User: The target is a surface-adhesin protein E-like domain-containing protein from Cyanophyceae.

Target sequence: MLKRLTVVGITVVASALTIPAPAQAEVNLAYVDTNEDGINYYIDLDSITRSGDYVEYIQSANDQTQSWFTVDVMRGNCATGAMQFQLGREYNADGTQTSAYDTPGEITIVPLGSVGETMLNTACNN

Starting nanobody, numbered sequentially along the chain: QVQLVESGGGLVQAGGSLRLSCAASGSIPRVFKRGWYRQAPGKQRELVAAILFGGKIKYADSVKGRFTLSRDNAKNTVYLQMNSLKPEDTAVYYCNVRTWIDYWGQGTQVTVSS

Structure prediction before any mutation:
């Protein structure tokens, strides 16, 4: 059994306003972990696509205020633990886009015990 | 390639001031936290000050009222103004940028003599 909690309701509404159909993953937006800074991370389980060792998925983040959220596309390697940010968007709680990131990040190996490792493992096992 | 360049460290008398700078360059993905940590010999690295997503600023209790964190978004730089320095502030100060992972600077030594 996975040790994550599903966030329902408020996150669903905010995500639904900004995620393309059928990727209105607010129902399938599974909570994964909260880091030491209070950032909550979620994964869209319906977005997970796999090709060989590689996986792509949509992740979301917010904090306890729920005044903002992110929608980011990630690419990972299930054999090596490598991860790469592909692109992302930032939104206010009402769904208004406030920022865009269109340049892929560096490829990095996720640290053991990190939220990134948990995210990648979740994507790779679904 | 993400690169963090720290400057502004050095030797200063107790009661004095220093200003640390950290300029970030390269293709940086979404940033959730920017700030400073410090590590004294034999101690664990500890948070000094950080700007969180949304603009909230956190300070360690030991530096509140003496240190001020600020940023210049045009220069992609954060600053730590350190006033009323004490010998216990002596440490290596590390710039930190948190995305999906942490990026760290090389560290800059701050030494406060009594």

Advisor: The structures and outcomes here all come from computation, and none is measured in an assay.

User: In the first trial, is there any binding benefit from F53L?

Advisor: Yes, a predicted benefit. In the binder's CDR2, F53 rests against target W68 and E90. Leucine keeps both contacts and adds a backbone hydrogen bond to W68, while binder Y103 now meets target E106. The smaller side chain may let the loop settle closer. This variant becomes the parent sequence.

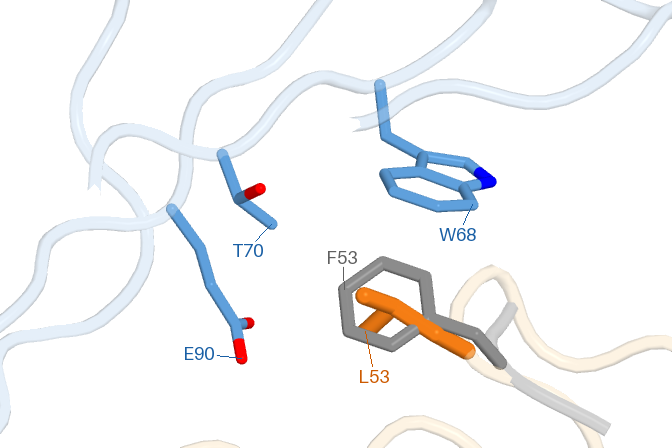
F53L beside target W68, T70 and E90, with the old side chain gray, the new one orange and target residues blue. These views use one predicted model apiece and draw its polar contacts as dashes; only those that persist from model to model count as bonds in the text.

User: Were the binder to carry S27L, how would it fare relative to the parent sequence?

Advisor: Likely far worse. S27, in CDR1, only grazes target T103 and P104, yet with leucine the model cannot place the binder reliably. Such light contacts don't explain so large a drop. The serine stays.

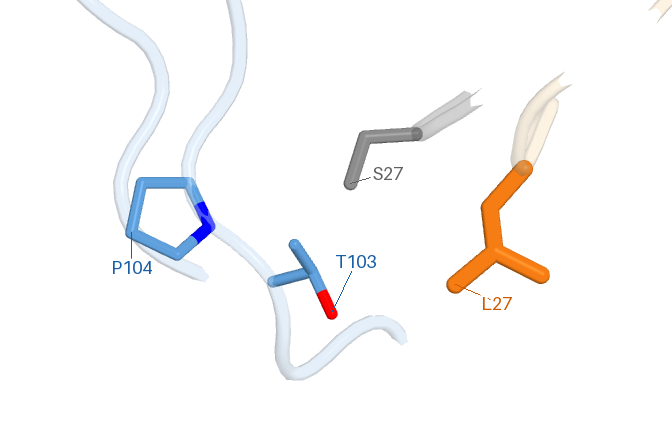
S27L laid onto the earlier design's pose, near target T103 and P104.

User: I need a binder at least as good as the parent sequence. Does F32T/Y103F clear that bar?

Advisor: No, it is predicted to fall short. F32 in CDR1 covers target I39, Y41, A61 and W68, whereas threonine just brushes Y41. In CDR3, Y103 lies against target E106, but phenylalanine finds no lasting partner. Losing either the hydrophobic cover or the hydroxyl could be responsible. Neither edit is kept.

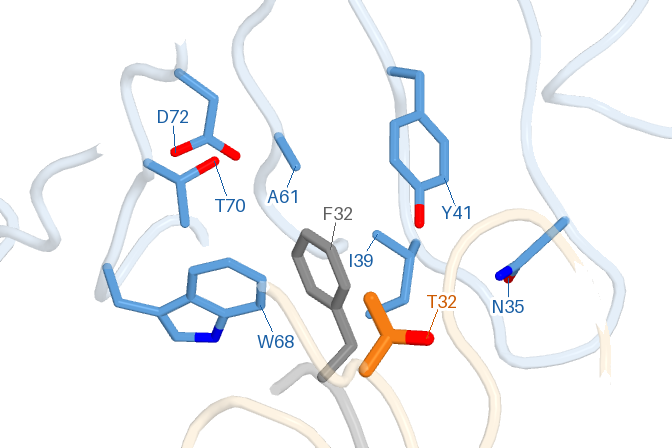
F32T among target I39, Y41, A61 and W68.

User: How does L52R/L53W compare with the parent sequence?

Advisor: It fares far worse in the prediction. These CDR2 leucines differ in their roles: L52 hardly reaches target D37, while L53 sits against target W68 and E90. The variant has no dependable binding pose. Two larger neighbours may crowd the loop, though neither can be blamed individually, and both are dropped.

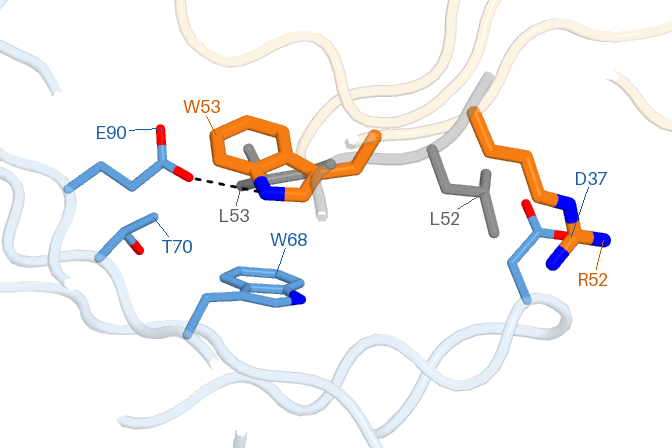
L52R and L53W near target D37, W68, T70 and E90.

User: Does binding gain anything from R98T?

Advisor: No predicted benefit, and no harm. R98 in CDR3 forms salt bridges with target E36 and D37, and threonine gives them up for a faint touch on target N35. Binder K58 now pairs with D37, which may compensate. The parent sequence keeps its arginine.

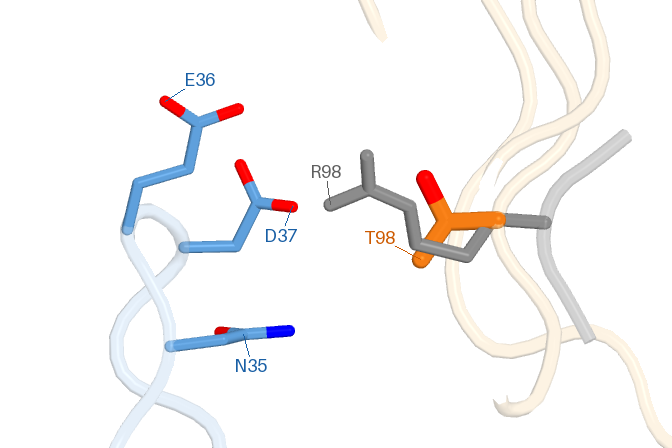
R98T next to target N35, E36 and D37.

User: How would the binder do with W100Y?

Advisor: Likely far better than the parent sequence. W100 in CDR3 lies across target M74, M83, Q84, F85 and T108. Tyrosine holds all of these, reaches target G105 and hydrogen bonds to the backbone of target E106. The gain suggests that this site rewards a polar group able to engage the main chain. W100Y is carried forward.

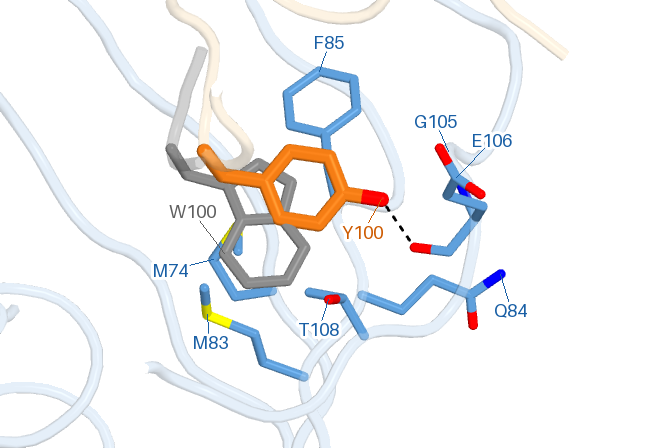
W100Y with target M74, M83, Q84, F85, G105, E106 and T108.

User: Is L53I at least as good as the new parent sequence?

Advisor: Yes, it is predicted to match it. Isoleucine meets target W68 and E90 as leucine does, though without the backbone hydrogen bond to W68. Binder Y100 trades its contact with target M83 for a hydrogen bond to target Q59. A similarly sized hydrophobic side chain seems sufficient at 53, and leucine stays.

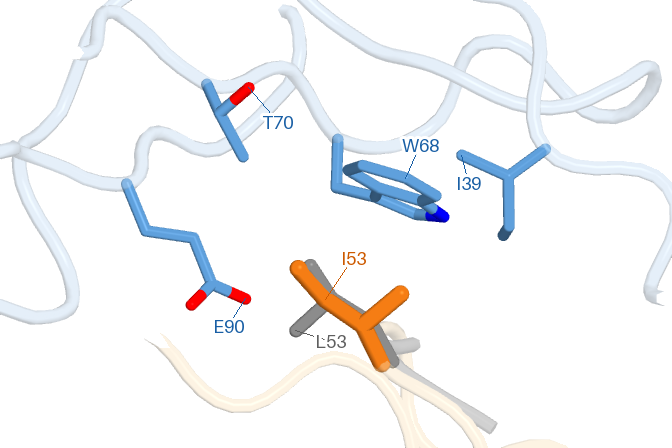
L53I near target I39, W68, T70 and E90.

User: Briefly, how does L53K fare?

Advisor: It is predicted to fare worse. Lysine still touches target W68 and even forms a salt bridge with target E90. The backbone hydrogen bond goes, but isoleucine loses that without penalty. More likely, a charge suits this spot beside a tryptophan poorly, or disturbs binder R30, which no longer leans on target F85 and E90. The edit is discarded.

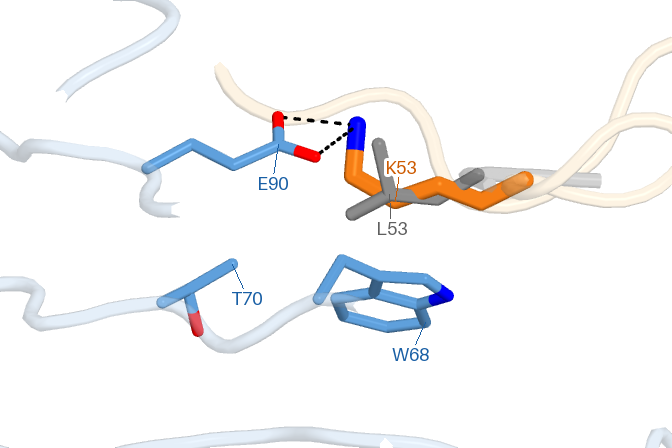
L53K beside target W68, T70 and E90.

User: Any binding benefit from S27D/I101E?

Advisor: None, the pair is a predicted liability. Binder position 27 still touches target T103, and 101, in CDR3, still touches target E106 and T108. Binder K33, however, loses its packing against target D37. Added negative charge on an acidic surface is a plausible cause, especially next to E106, but the edits aren't separated. Neither is kept.

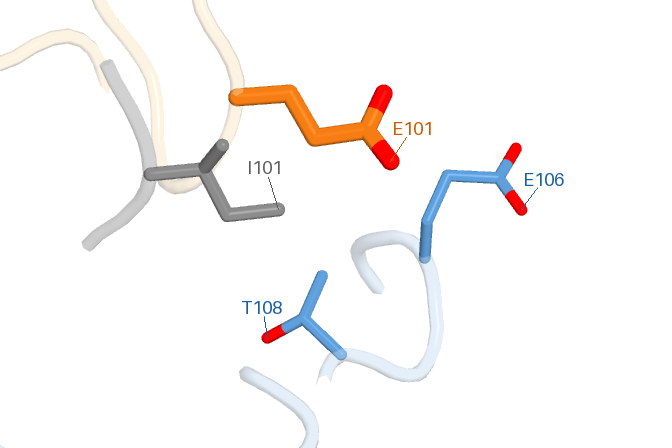
I101E next to target E106 and T108.

User: If the binder carried R30W, how would it fare?

Advisor: Likely far worse than the parent sequence. R30 in CDR1 forms salt bridges with target D72 and E90, hydrogen bonds to the backbone of target R89, and lies along target T70, F85 and Y101. With tryptophan, no trustworthy complex emerges. A rigid, neutral ring presumably cannot replace a flexible chain with a charged tip, so the edit is rejected.

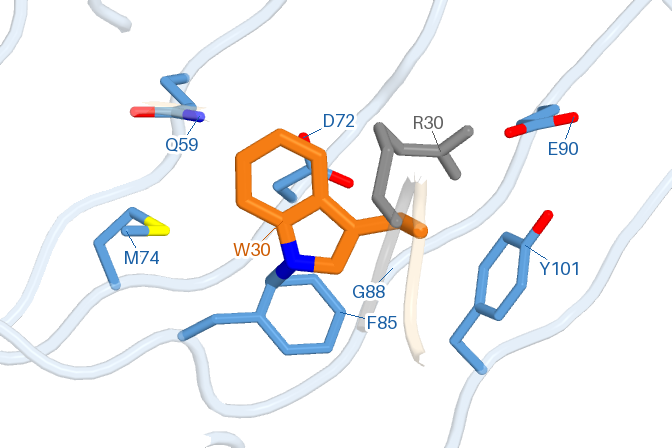
R30W amid target D72, F85, E90 and Y101.

User: Does K33Y/Y103N hold up to the parent sequence?

Advisor: No, the prediction falls far short. K33 in CDR1 makes a salt bridge with target D37, and binder Y103 now hydrogen bonds to target E106 as well as resting on it. With both replaced, the binder's placement becomes uncertain. Tyrosine lacks lysine's charge and asparagine lacks tyrosine's reach, so either could matter. Both original residues remain.

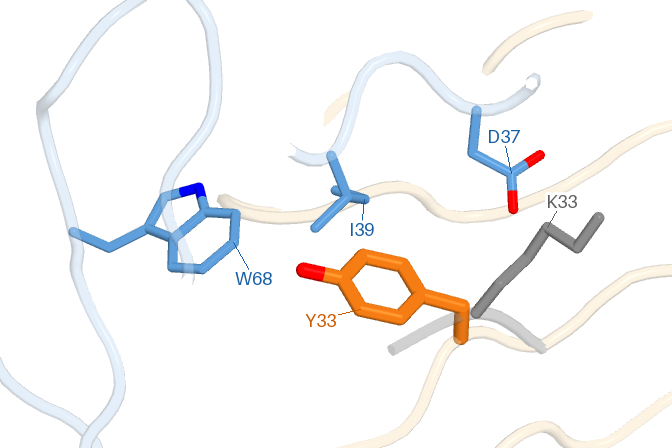
K33Y laid onto the earlier design's pose, near target D37, I39 and W68.

User: How does K58R compare?

Advisor: About equally, by prediction. K58 in CDR2 only skims target E36 and D37, while arginine makes a salt bridge with D37. Meanwhile binder F32 slips off target Y41 and A61, so gains and losses may cancel. The parent sequence is unchanged.

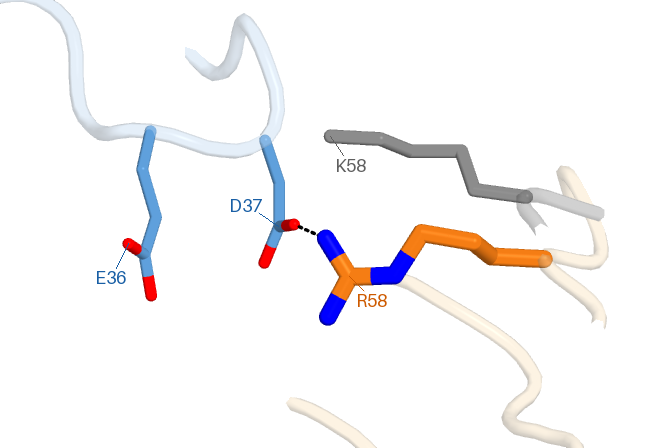
K58R beside target E36 and D37.

User: Is there a binding benefit from R30F?

Advisor: None, it is a large predicted liability. Phenylalanine cannot supply arginine's salt bridges to target D72 and E90, and the model finds no convincing pose. Both aromatics tried here give the same result, suggesting that position 30 needs a positive charge, a slender shape or both. The edit is not adopted.

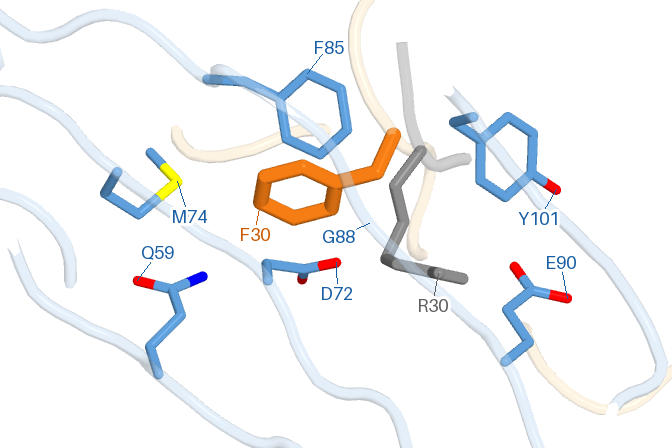
R30F amid target D72, F85, E90 and Y101.

User: How would R30K/Y100Q fare against the parent sequence?

Advisor: Likely better. At binder position 30, lysine keeps the salt bridge to target D72 and the packing on F85 and Y101, but lets go of T70, R89 and E90. At 100, glutamine gives up tyrosine's contact with target M74. Its hydrogen bonds extend beyond the backbone of target E106 to the backbones of M83 and F85, and to T108. Binder K58 also pairs with target D37.

An amide both donates and accepts hydrogen bonds, which suits exposed main chain. That is a plausible source of the gain, although neither edit is tested alone. Both enter the parent sequence.

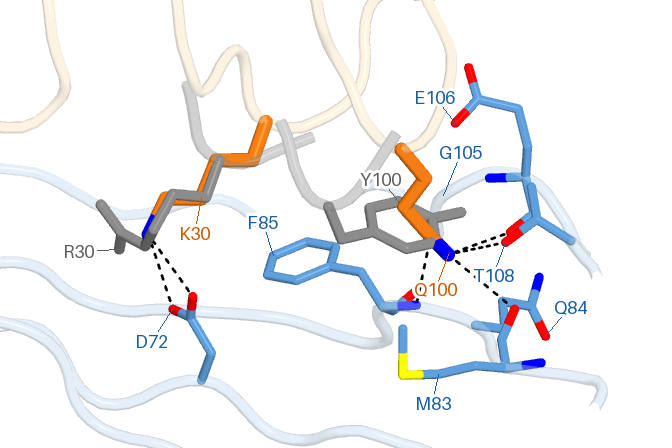
R30K and Y100Q with target D72, M83, Q84, F85, G105, E106 and T108.

User: Does T99A/Q100L at least equal this parent sequence?

Advisor: No, it is predicted to fall far below it. In CDR3, T99 hydrogen bonds to target E106, whereas alanine makes no stable contact. Leucine at 100 touches target M74, M83 and Q84 but makes none of glutamine's hydrogen bonds. Hydrophobic contact apparently cannot replace this polar network, though each edit's share is unknown. Both are set aside.

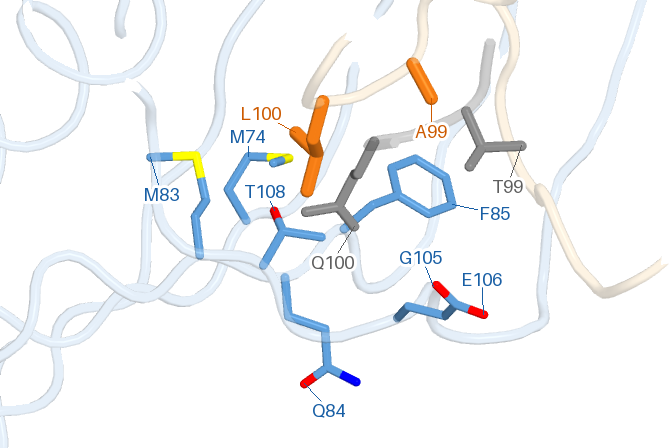
T99A and Q100L near target M74, M83, Q84, F85, E106 and T108.

User: How does I101M compare with the parent sequence?

Advisor: It fares about equally in the model. Methionine rests against target E106 just as isoleucine does, and the other contacts hold. Binder position 101 seems to accept either uncharged, hydrophobic shape. Isoleucine is retained.

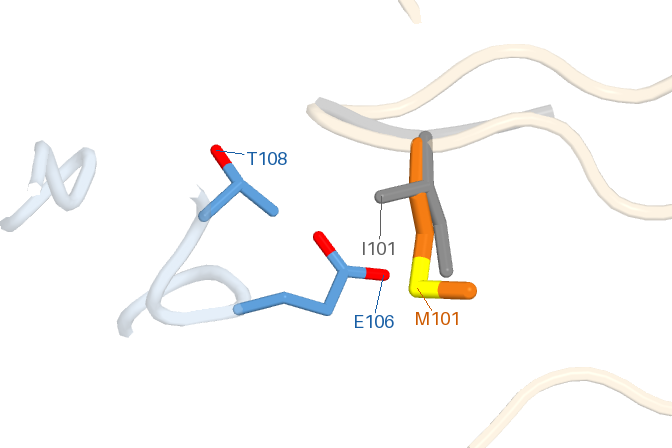
I101M next to target E106 and T108.

User: Any benefit to binding from G54Y/Q100K?

Advisor: None, the predicted cost is large. G54 in CDR2 has only a glancing contact with target W68, while binder Q100 bonds to the target backbone at M83, F85 and E106. The variant cannot be positioned with confidence. Tyrosine may strain or crowd the loop, and lysine's tip can donate hydrogen bonds but not accept them. Either could be the cause, and neither is kept.

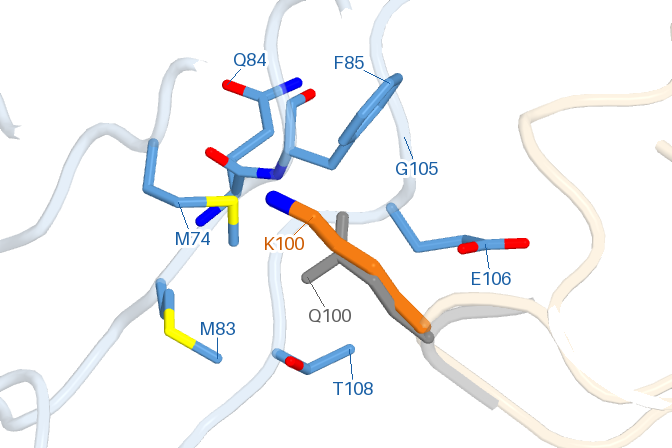
Q100K laid onto the earlier design's pose, near target M83, F85, E106 and T108.

User: Were the binder to carry L52E/Q100T, how would it fare?

Advisor: Likely far worse than the parent sequence. Binder L52 now lies against target D37, where glutamate would bring like charges together. Threonine at 100 is polar but probably too short to span glutamine's partners. No reliable pose results, so both explanations are conjecture, and the pair is dropped.

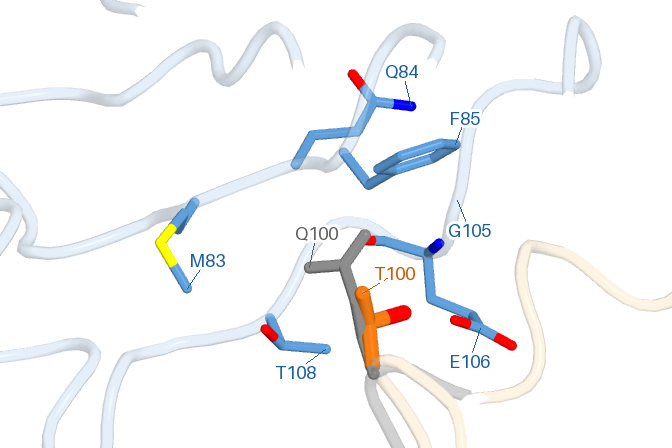
Q100T laid onto the earlier design's pose, near target M83, F85, E106 and T108.

User: Which design is best overall?

Advisor: The one carrying R30K/F53L/W100Q relative to the start. It is predicted to be far better than the starting nanobody, with a confidently modelled interface.

Its sequence: QVQLVESGGGLVQAGGSLRLSCAASGSIPKVFKRGWYRQAPGKQRELVAAILLGGKIKYADSVKGRFTLSRDNAKNTVYLQMNSLKPEDTAVYYCNVRTQIDYWGQGTQVTVSS

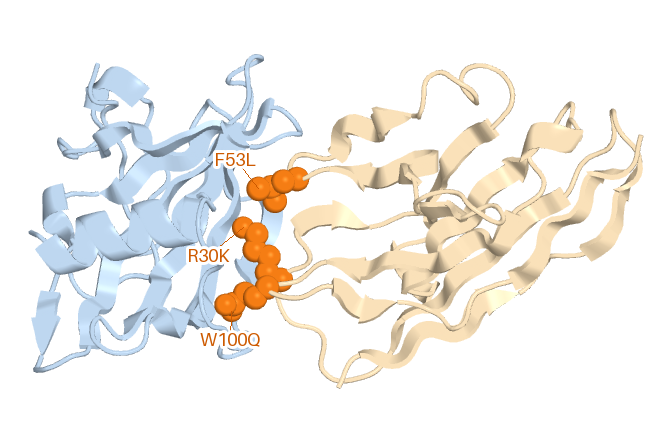
The whole final complex, with the target pale blue, the binder pale orange and side chains that differ from the start as orange spheres.

User: What does this target want from a binder?

Advisor: The predictions favor a CDR3 that hydrogen bonds to the target around M83, F85, E106 and T108. Binder position 100 is central: tyrosine far outdoes tryptophan, and the best design has glutamine, with binder T99 and Y103 also bonding to E106. Position 101 takes isoleucine or methionine.

They also favor positive charges facing the target's acids. Binder position 30 suits lysine or arginine, pairing with target D72 while lying along F85 and Y101. Binder K33, K58 and R98 meet target E36 and D37, though R98 appears replaceable and arginine at 58 adds no clear benefit. Against target W68, binder position 53 prefers a medium-sized hydrophobic residue, leucine or isoleucine.

The predictions argue against aromatics at binder position 30, lysine at 53 and leucine at 27. On weaker evidence from paired edits, avoid acidic residues facing target D37 or E106, added bulk in CDR2, shrinking binder F32, replacing binder K33 or Y103, and stripping the hydrogen bonds from binder positions 99 and 100.